Side-chain replacements in a minibinder against a bacterial DUF4188 domain-containing protein

The target was a bacterial DUF4188 domain-containing protein, with the sequence: MGKSIFGGRYTVEDREQDIVVFLIGMRVNKWWAVHQWWPVFTAMPPMIRELYTNPELGFLSLETTVNLRTILMVQYWRSFEDLTAYARGPEHLKAWRRFYQAVGKTNAVGIYHETYIVRGGQFEAVYGNMPKFGLAKARGHAPITTRTDSAAQRVRA

The starting minibinder had the sequence: HSSSHIAAGMAAFYLITQSSENPDIFKRAIEAFDVVEAGPKKLKEAIKKLIKILEEVNDEESRFNAEILRKELEKLN

This is the structural model for those sequences.
Amino acid sequence: MGKSIFGGRYTVEDREQDIVVFLIGMRVNKWWAVHQWWPVFTAMPPMIRELYTNPELGFLSLETTVNLRTILMVQYWRSFEDLTAYARGPEHLKAWRRFYQAVGKTNAVGIYHETYIVRGGQFEAVYGNMPKFGLAKARGHAPITTRTDSAAQRVRA
Amino acid sequence: HSSSHIAAGMAAFYLITQSSENPDIFKRAIEAFDVVEAGPKKLKEAIKKLIKILEEVNDEESRFNAEILRKELEKLN
């Protein structure tokens, strides 16, 4: 990916709005059981396509990392209501059936998620020599100033 | 599922998750993934398309995935 690097220190531009942080992913517990974990893996791209092509859903951005066994996605959502409305949608229901079938039959694949509803101002971020990343992809980024130089200054009490 | 299918799916997933700010790359990666998921019949075509996209992106992970896919393409010949 030919991402631009922003030299120096940046923080999140819009700190006033609430945000929902949604961690979701899968773990391949038994590599040889491809028929059991492949359907779980392949359910993800259609959902990602839907999220990025339908901005009205309230999805803001995601970051993904993959190691030998685990996929972790960190998703940023405008609200918990939007996230739960998406969870009832047709692409998510199709993906859920695949997850349920695989996890219910075997321990060859695991799935997980964690949801955090964060009040505006109750977070902080700093980015040094980074591309636009994480929360700053969802809410914009701005250079660090003397008013935002420490973590305590970036979090509202 | 063959090693070629897995490698192609993983490369497409990398592109899909890392290219959301580039609509052309994102669309092409999704299309290639759909071909990979559809089965083995057009797998070689999907792999060739993915290699081209990965070479255009040309970051370290893209070059690594392109090398893996070139090796997989040789197996399919």

All structures and binding outcomes described here were computed, and none was measured.

Round 1 made the replacement F13M in the binder's first helix, and the variant ranked lower than the starting design. The phenylalanine had lain against a broad, mostly nonpolar patch formed by target F41, M44, P45, T64, V66 and I71. With methionine the binder could not be placed reliably, which suggests that a slim, flexible chain was a poor substitute for the ring. The starting design remained the incumbent.

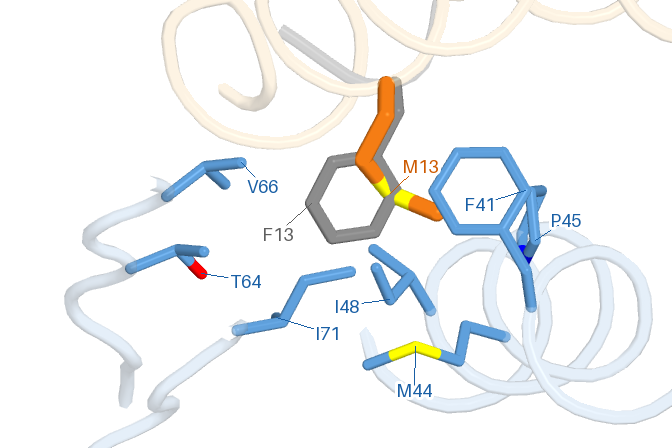
F13M beside target F41, M44, P45, T64, V66 and I71, with the old side chain in gray, the new one in orange and target residues in blue. The close-ups each come from a single predicted structure, whose polar contacts are dashed; the text counts only contacts that most of the models share.

Round 2 tried V57E/D59Q, which ranked about level with the incumbent and was not kept. Glutamate at binder position 57, in the third helix, only grazed target M1, where valine had rested against it, while the loop glutamine gained contact with target M1 and G2. The loss and gain may have offset each other.

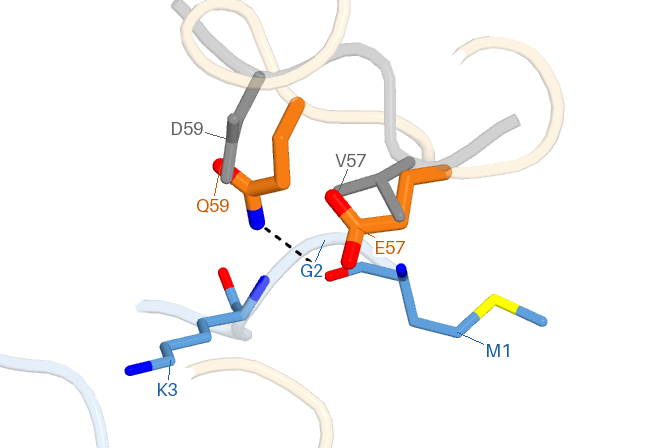
V57E/D59Q near target M1, G2 and K3.

In round 3, F26L/F33V/E37Y was predicted to bind far worse. All three positions lay in the binder's second helix, where F26 had covered target I48, R49 and Y52, F33 had met target T42 and P45, and E37 had touched target T42 and paired with R98. No dependable binding mode emerged. Shrinking two aromatic side chains was a plausible cause, but it could not be separated from the loss of the glutamate.

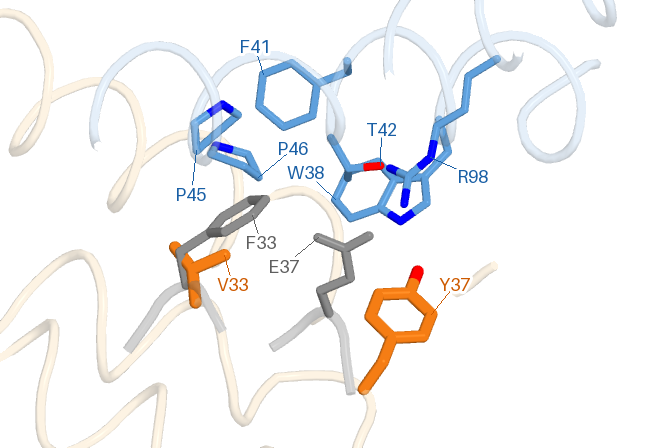
F33V and E37Y laid onto the earlier design's pose, with target T42, P45, P46 and R98.

Round 4 introduced I30F, also in the second helix, and it was predicted to improve binding. Isoleucine had reached only target R49, whereas phenylalanine extended to P45 and I48 as well, presumably covering more of the nonpolar face of that target helix. The variant became the incumbent even though binder E37 lost its salt bridge to target R98.

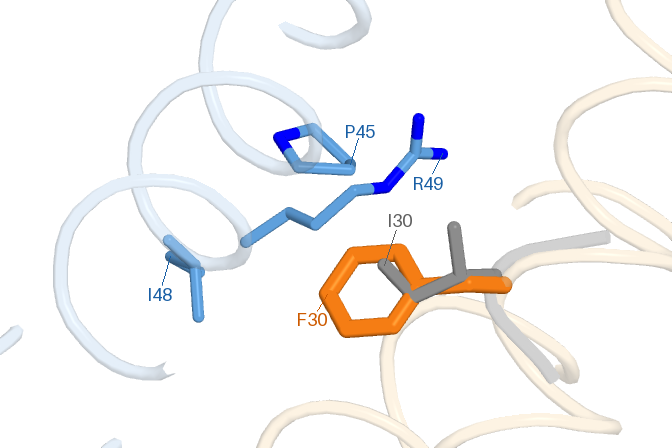
I30F against target P45, I48 and R49.

M10F/E37M, in round 5, ranked higher and was carried forward. In the binder's first helix, M10 had contacted target F41 alone, and F10 added W37 and V66, an aromatic and aliphatic neighborhood well suited to a phenyl ring. Binder M37 kept the contact that glutamate had made with target T42. The new contacts pointed to position 10, although neither replacement was tested alone.

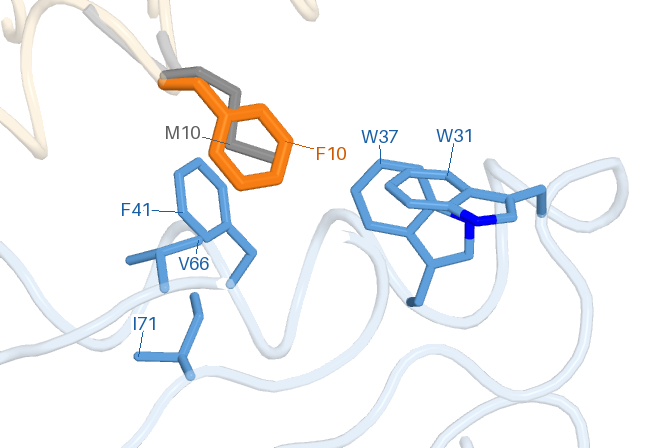
M10F among target W31, W37, F41, V66 and I71.

Round 6 applied the reversion F30I, which was predicted to impair binding. The side chain withdrew from target P45 and I48 and retained only R49. This mirrored round 4 in a new background and supported the idea that the ring's reach mattered, so F30 stayed in the binder.

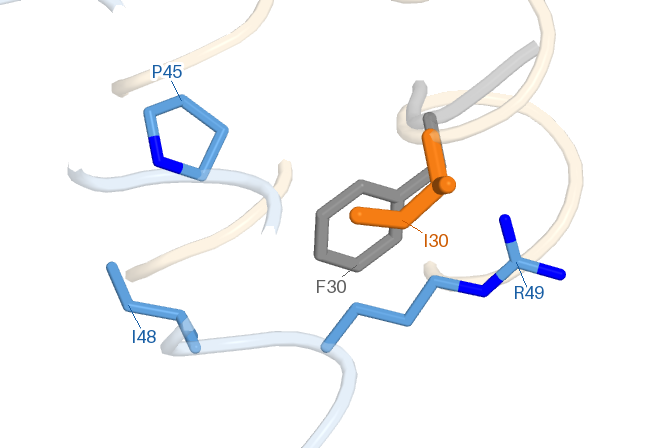
F30I with target P45, I48 and R49.

Round 7 combined H1Y/G9D, and the pair ranked far lower. Binder H1 had leaned on target V34 and W38, and G9 in the first helix had just skimmed target W38 and F41. The variant gave no trustworthy complex to inspect. Forcing a carboxylate close to those aromatic rings, where there had been no side chain, could well be costly, but the tyrosine might also have contributed.

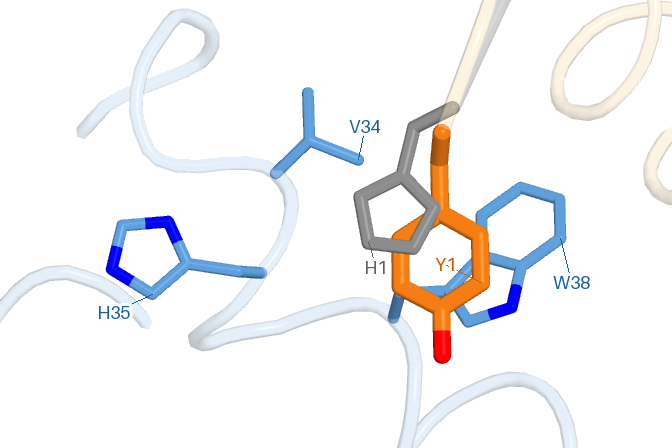
H1Y near target V34, H35 and W38.

With F10L/D59M in round 8, the design was predicted to bind worse. Leucine held on to target F41 but gave up W37 and V66, much like the original methionine at that position. Binder M59 picked up a contact with target G2. The shorter reach at position 10 seemed the likelier cause, and the incumbent stood.

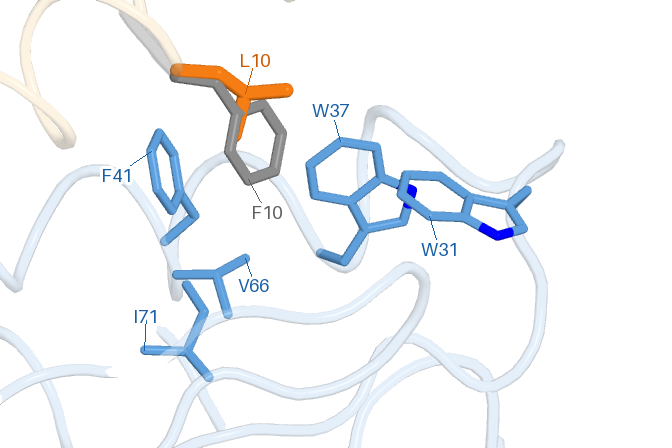
F10L beside target W31, W37, F41 and V66.

Round 9 brought S19Y/S20A/V36I, which was predicted to bind better and became the incumbent. In the loop after the binder's first helix, Y19 lay against target K3, where serine had made no lasting contact, and A20 preserved the contact with target Y52. Nearby, binder Q18 gained a backbone hydrogen bond to target K3, and binder E21 gained a hydrogen bond to target Y52 and a salt bridge to K137. Position 36 of the binder stayed clear of the target. The loop appeared better seated as a whole, but no single replacement could be credited.

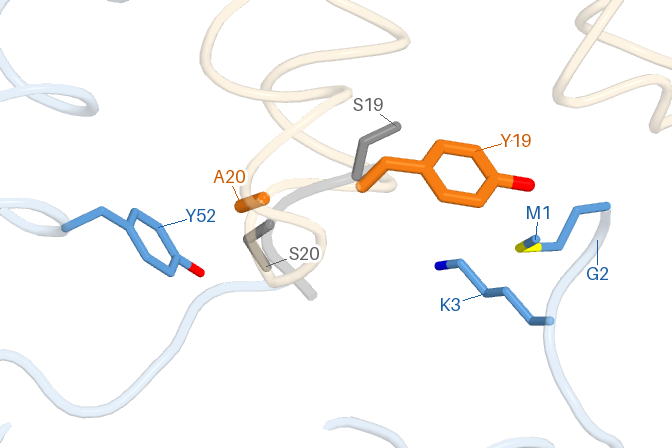
S19Y and S20A with target M1, G2, K3 and Y52.

In round 10, F13L ranked lower and was dropped. Leucine retained target F41 but lost M44, T64, V66 and I71. Taken with the methionine result, this implied that hydrophobicity alone was insufficient at binder position 13, and that the breadth of a ring was needed to span from the target's helix to its strands.

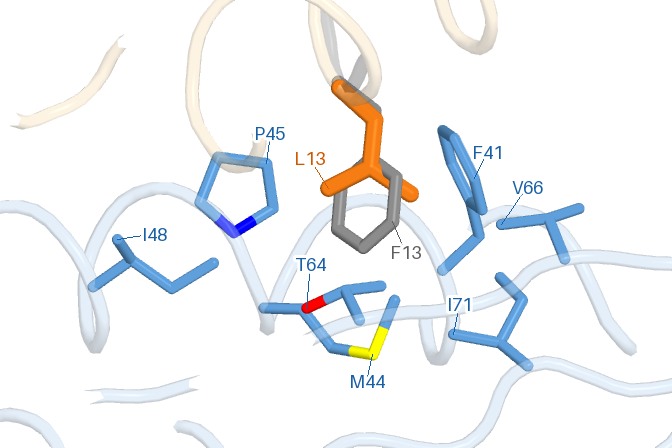
F13L facing target F41, M44, T64, V66 and I71.

P23K, in round 11, left predicted binding essentially unchanged. Neither proline nor lysine at this site in the binder's second helix made a persistent contact with the target, which fitted the neutral result. The incumbent kept its proline.

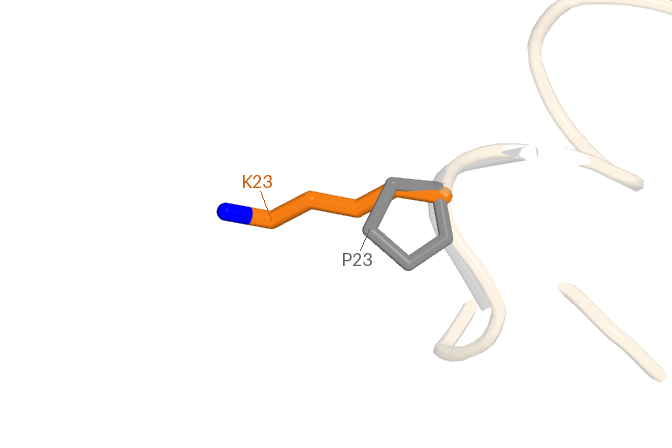
P23K, with no target residue close enough to be drawn.

Round 12 tested I6M/T17V/A20P, and it ranked about the same as the incumbent. Each new side chain kept its predecessor's partners: target V34, W37 and W38 for M6, target T64 for V17, and target Y52 for P20. These binder positions seemed to tolerate modest changes of shape, at least in combination. None of the replacements was adopted.

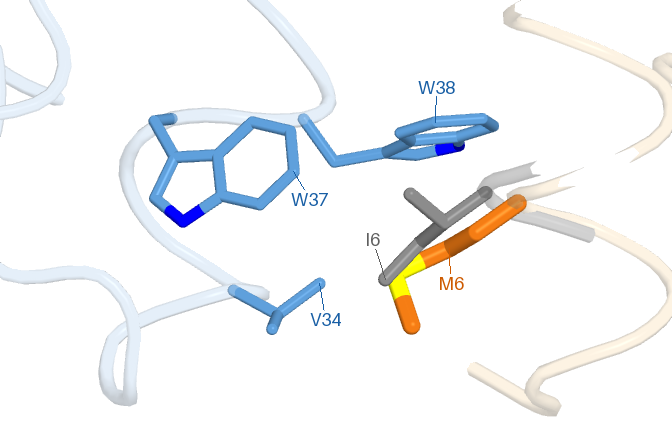
I6M against target V34, W37 and W38.

Round 13 made F30A, which was predicted to impair binding. In this incumbent the ring had contacted target P45 and R49, and alanine kept only R49. As with isoleucine, losing the target proline went with a lower rank, so covering it was probably part of what the phenylalanine contributed.

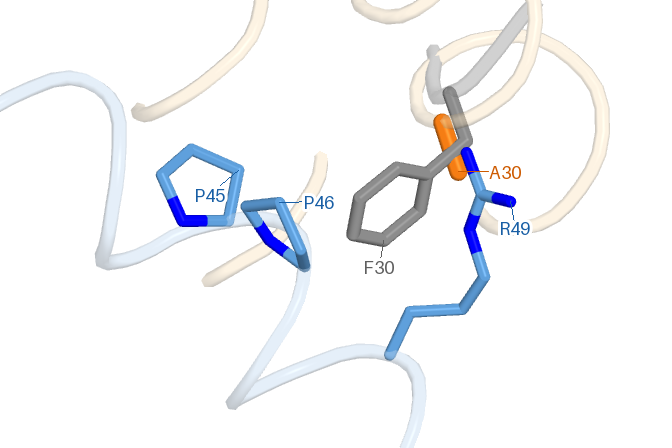
F30A near target P45, P46 and R49.

In round 14, F10Y/F13E was predicted to bind far worse. Binder Y10 kept target F41 and V66 but lost W37. Binder E13 touched target F41 and P45 while abandoning M44, T64, V66 and I71. Putting a charge on that largely nonpolar patch was probably expensive, though the added hydroxyl at position 10 may have shared the blame.

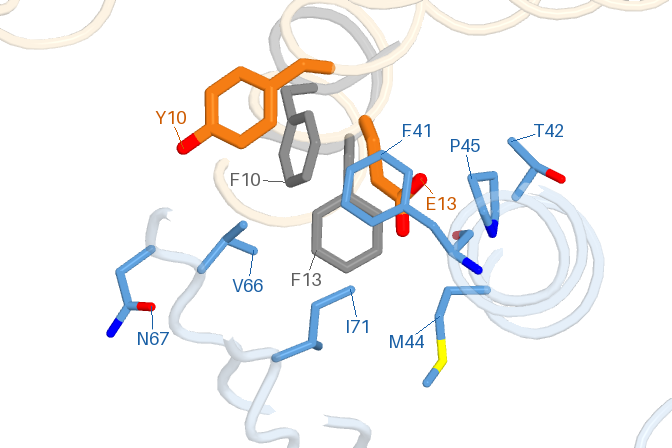
F10Y/F13E among target F41, M44, P45, V66 and I71.

Round 15 paired F10Y/E21R, and this ranked far lower too. The binder had no convincing placement, so only the old contacts offered clues. E21 had hydrogen-bonded to target Y52 and paired with target K137, and arginine would turn that attraction into repulsion. Tyrosine would bring a polar group toward target W37, F41 and V66. Both variants carrying F10Y fared badly, but each also carried a change of charge.

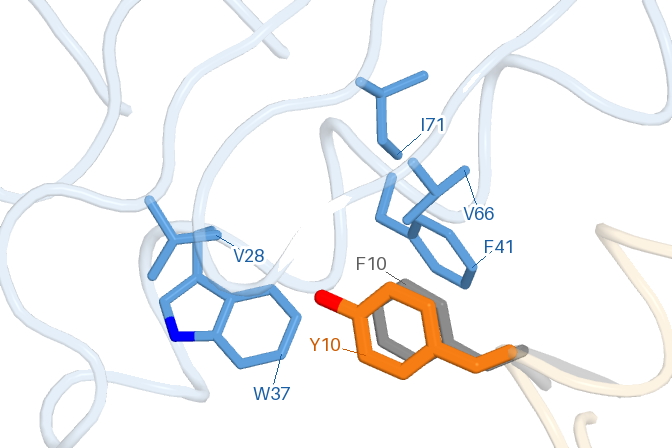
F10Y with target V28, W37, F41, V66 and I71.

The triple replacement I6V/F10L/F30Y of round 16 was predicted to impair binding severely. Valine only brushed target V34, W37 and W38, and leucine again reached just F41. Binder Y30 retained target P45 and R49 and added P46, but the salt bridge between binder D34 and target R49 disappeared. Trimming two neighboring side chains on the first helix may have loosened its fit, although the tyrosine's role remained unresolved.

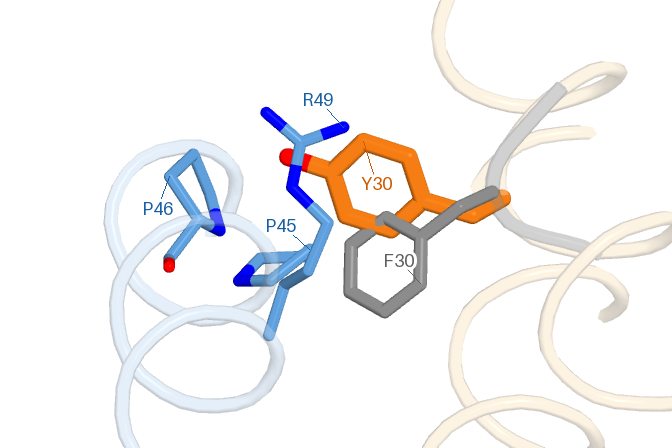
F30Y beside target P45, P46 and R49.

Round 17 introduced V35L/F64K, which ranked higher and took over as the incumbent. Neither binder position, 35 in the second helix or 64 in the fourth, engaged the target consistently before or after. The contacts did not explain the gain, and an effect on the binder's own fold was only a possibility.

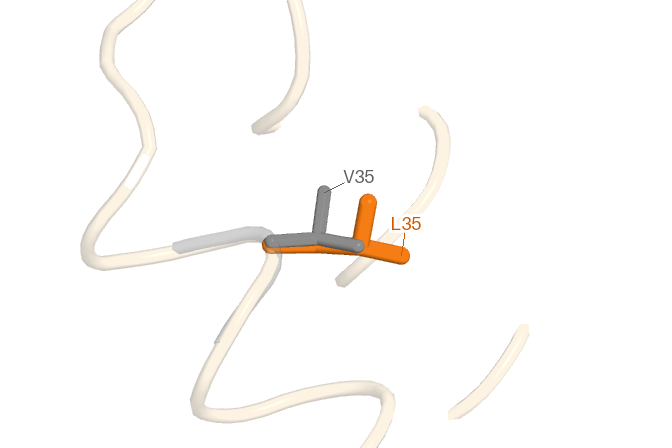
V35L, with no target residue near enough to show.

In round 18, F30N/F33W was predicted to bind about as well as the incumbent and was not retained. Asparagine lost target P45 but stayed against R49 and hydrogen-bonded to it. Tryptophan kept target T42 and P45 and exchanged P46 for F41. Since isoleucine and alanine at binder position 30 had each ranked lower, the new hydrogen bond, the larger neighboring ring or both may have compensated for the missing phenylalanine.

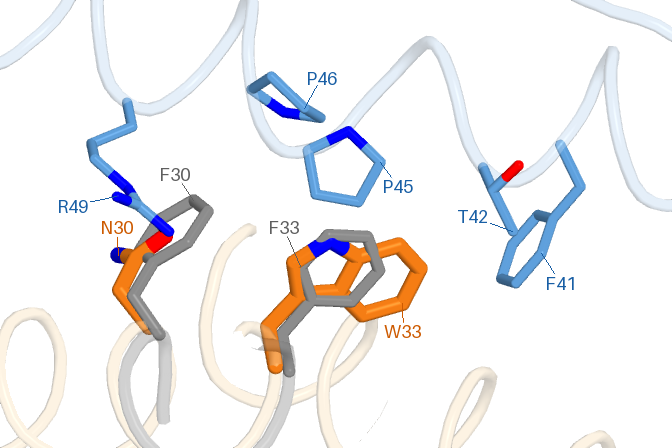
F30N/F33W with target F41, T42, P45, P46 and R49.

Round 19 tried M37K/V57I, and the variant ranked lower. Methionine had rested on target T42, whereas lysine put a positive charge close to target R98. Binder I57 kept the same main-chain hydrogen bond to target M1 as valine had, leaving charge repulsion as the more likely explanation.

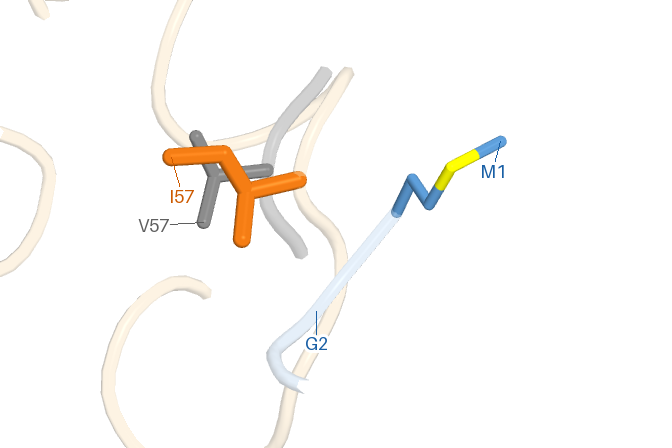
V57I near target M1 and G2.

The best design overall was the incumbent from round 17. It carried M10F/S19Y/S20A/I30F/V35L/V36I/E37M/F64K, ranked far higher than the start and had a confidently predicted interface. Its sequence was: HSSSHIAAGFAAFYLITQYAENPDIFKRAFEAFDLIMAGPKKLKEAIKKLIKILEEVNDEESRKNAEILRKELEKLN

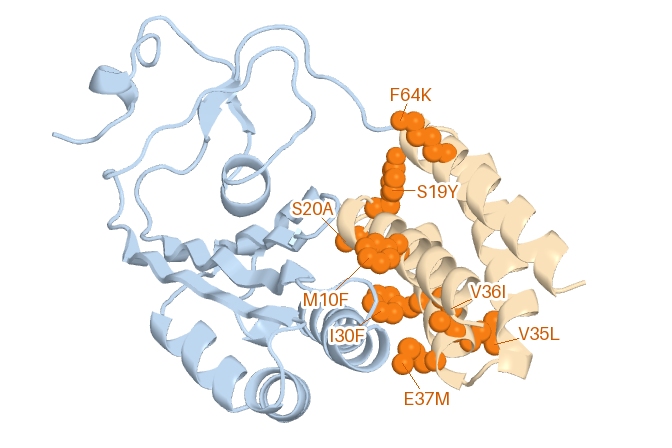
The whole final complex, with the target in pale blue, the binder in pale orange and the side chains that differ from the start as orange spheres.

Taken together, the predictions favored a binder that presented large nonpolar side chains from its first two helices. On the first helix they preferred phenylalanine at position 13, spanning target F41, M44, T64, V66 and I71, and phenylalanine at position 10, among target W31, W37, F41 and V66, though the evidence for position 10 came only from combined replacements. Isoleucine or methionine at position 6 covered target V34, W37 and W38. On the second helix, F26, F30 and F33 lined the target from T42 to Y52. Phenylalanine at position 30 outranked isoleucine and alanine, while asparagine matched it when accompanied by tryptophan at position 33.

Around that core, the favored design placed the acidic binder residues E21 and D34 opposite target K137 and R49, tyrosine at position 19 against target K3, and an uncharged methionine at position 37. The predictions argued against replacing the central phenylalanines with smaller aliphatic side chains. Less directly, because these changes came in combinations, they also disfavored acidic residues at binder positions 9 and 13, tyrosine at position 10, and positive charges at positions 21 and 37, near target K137 and R98.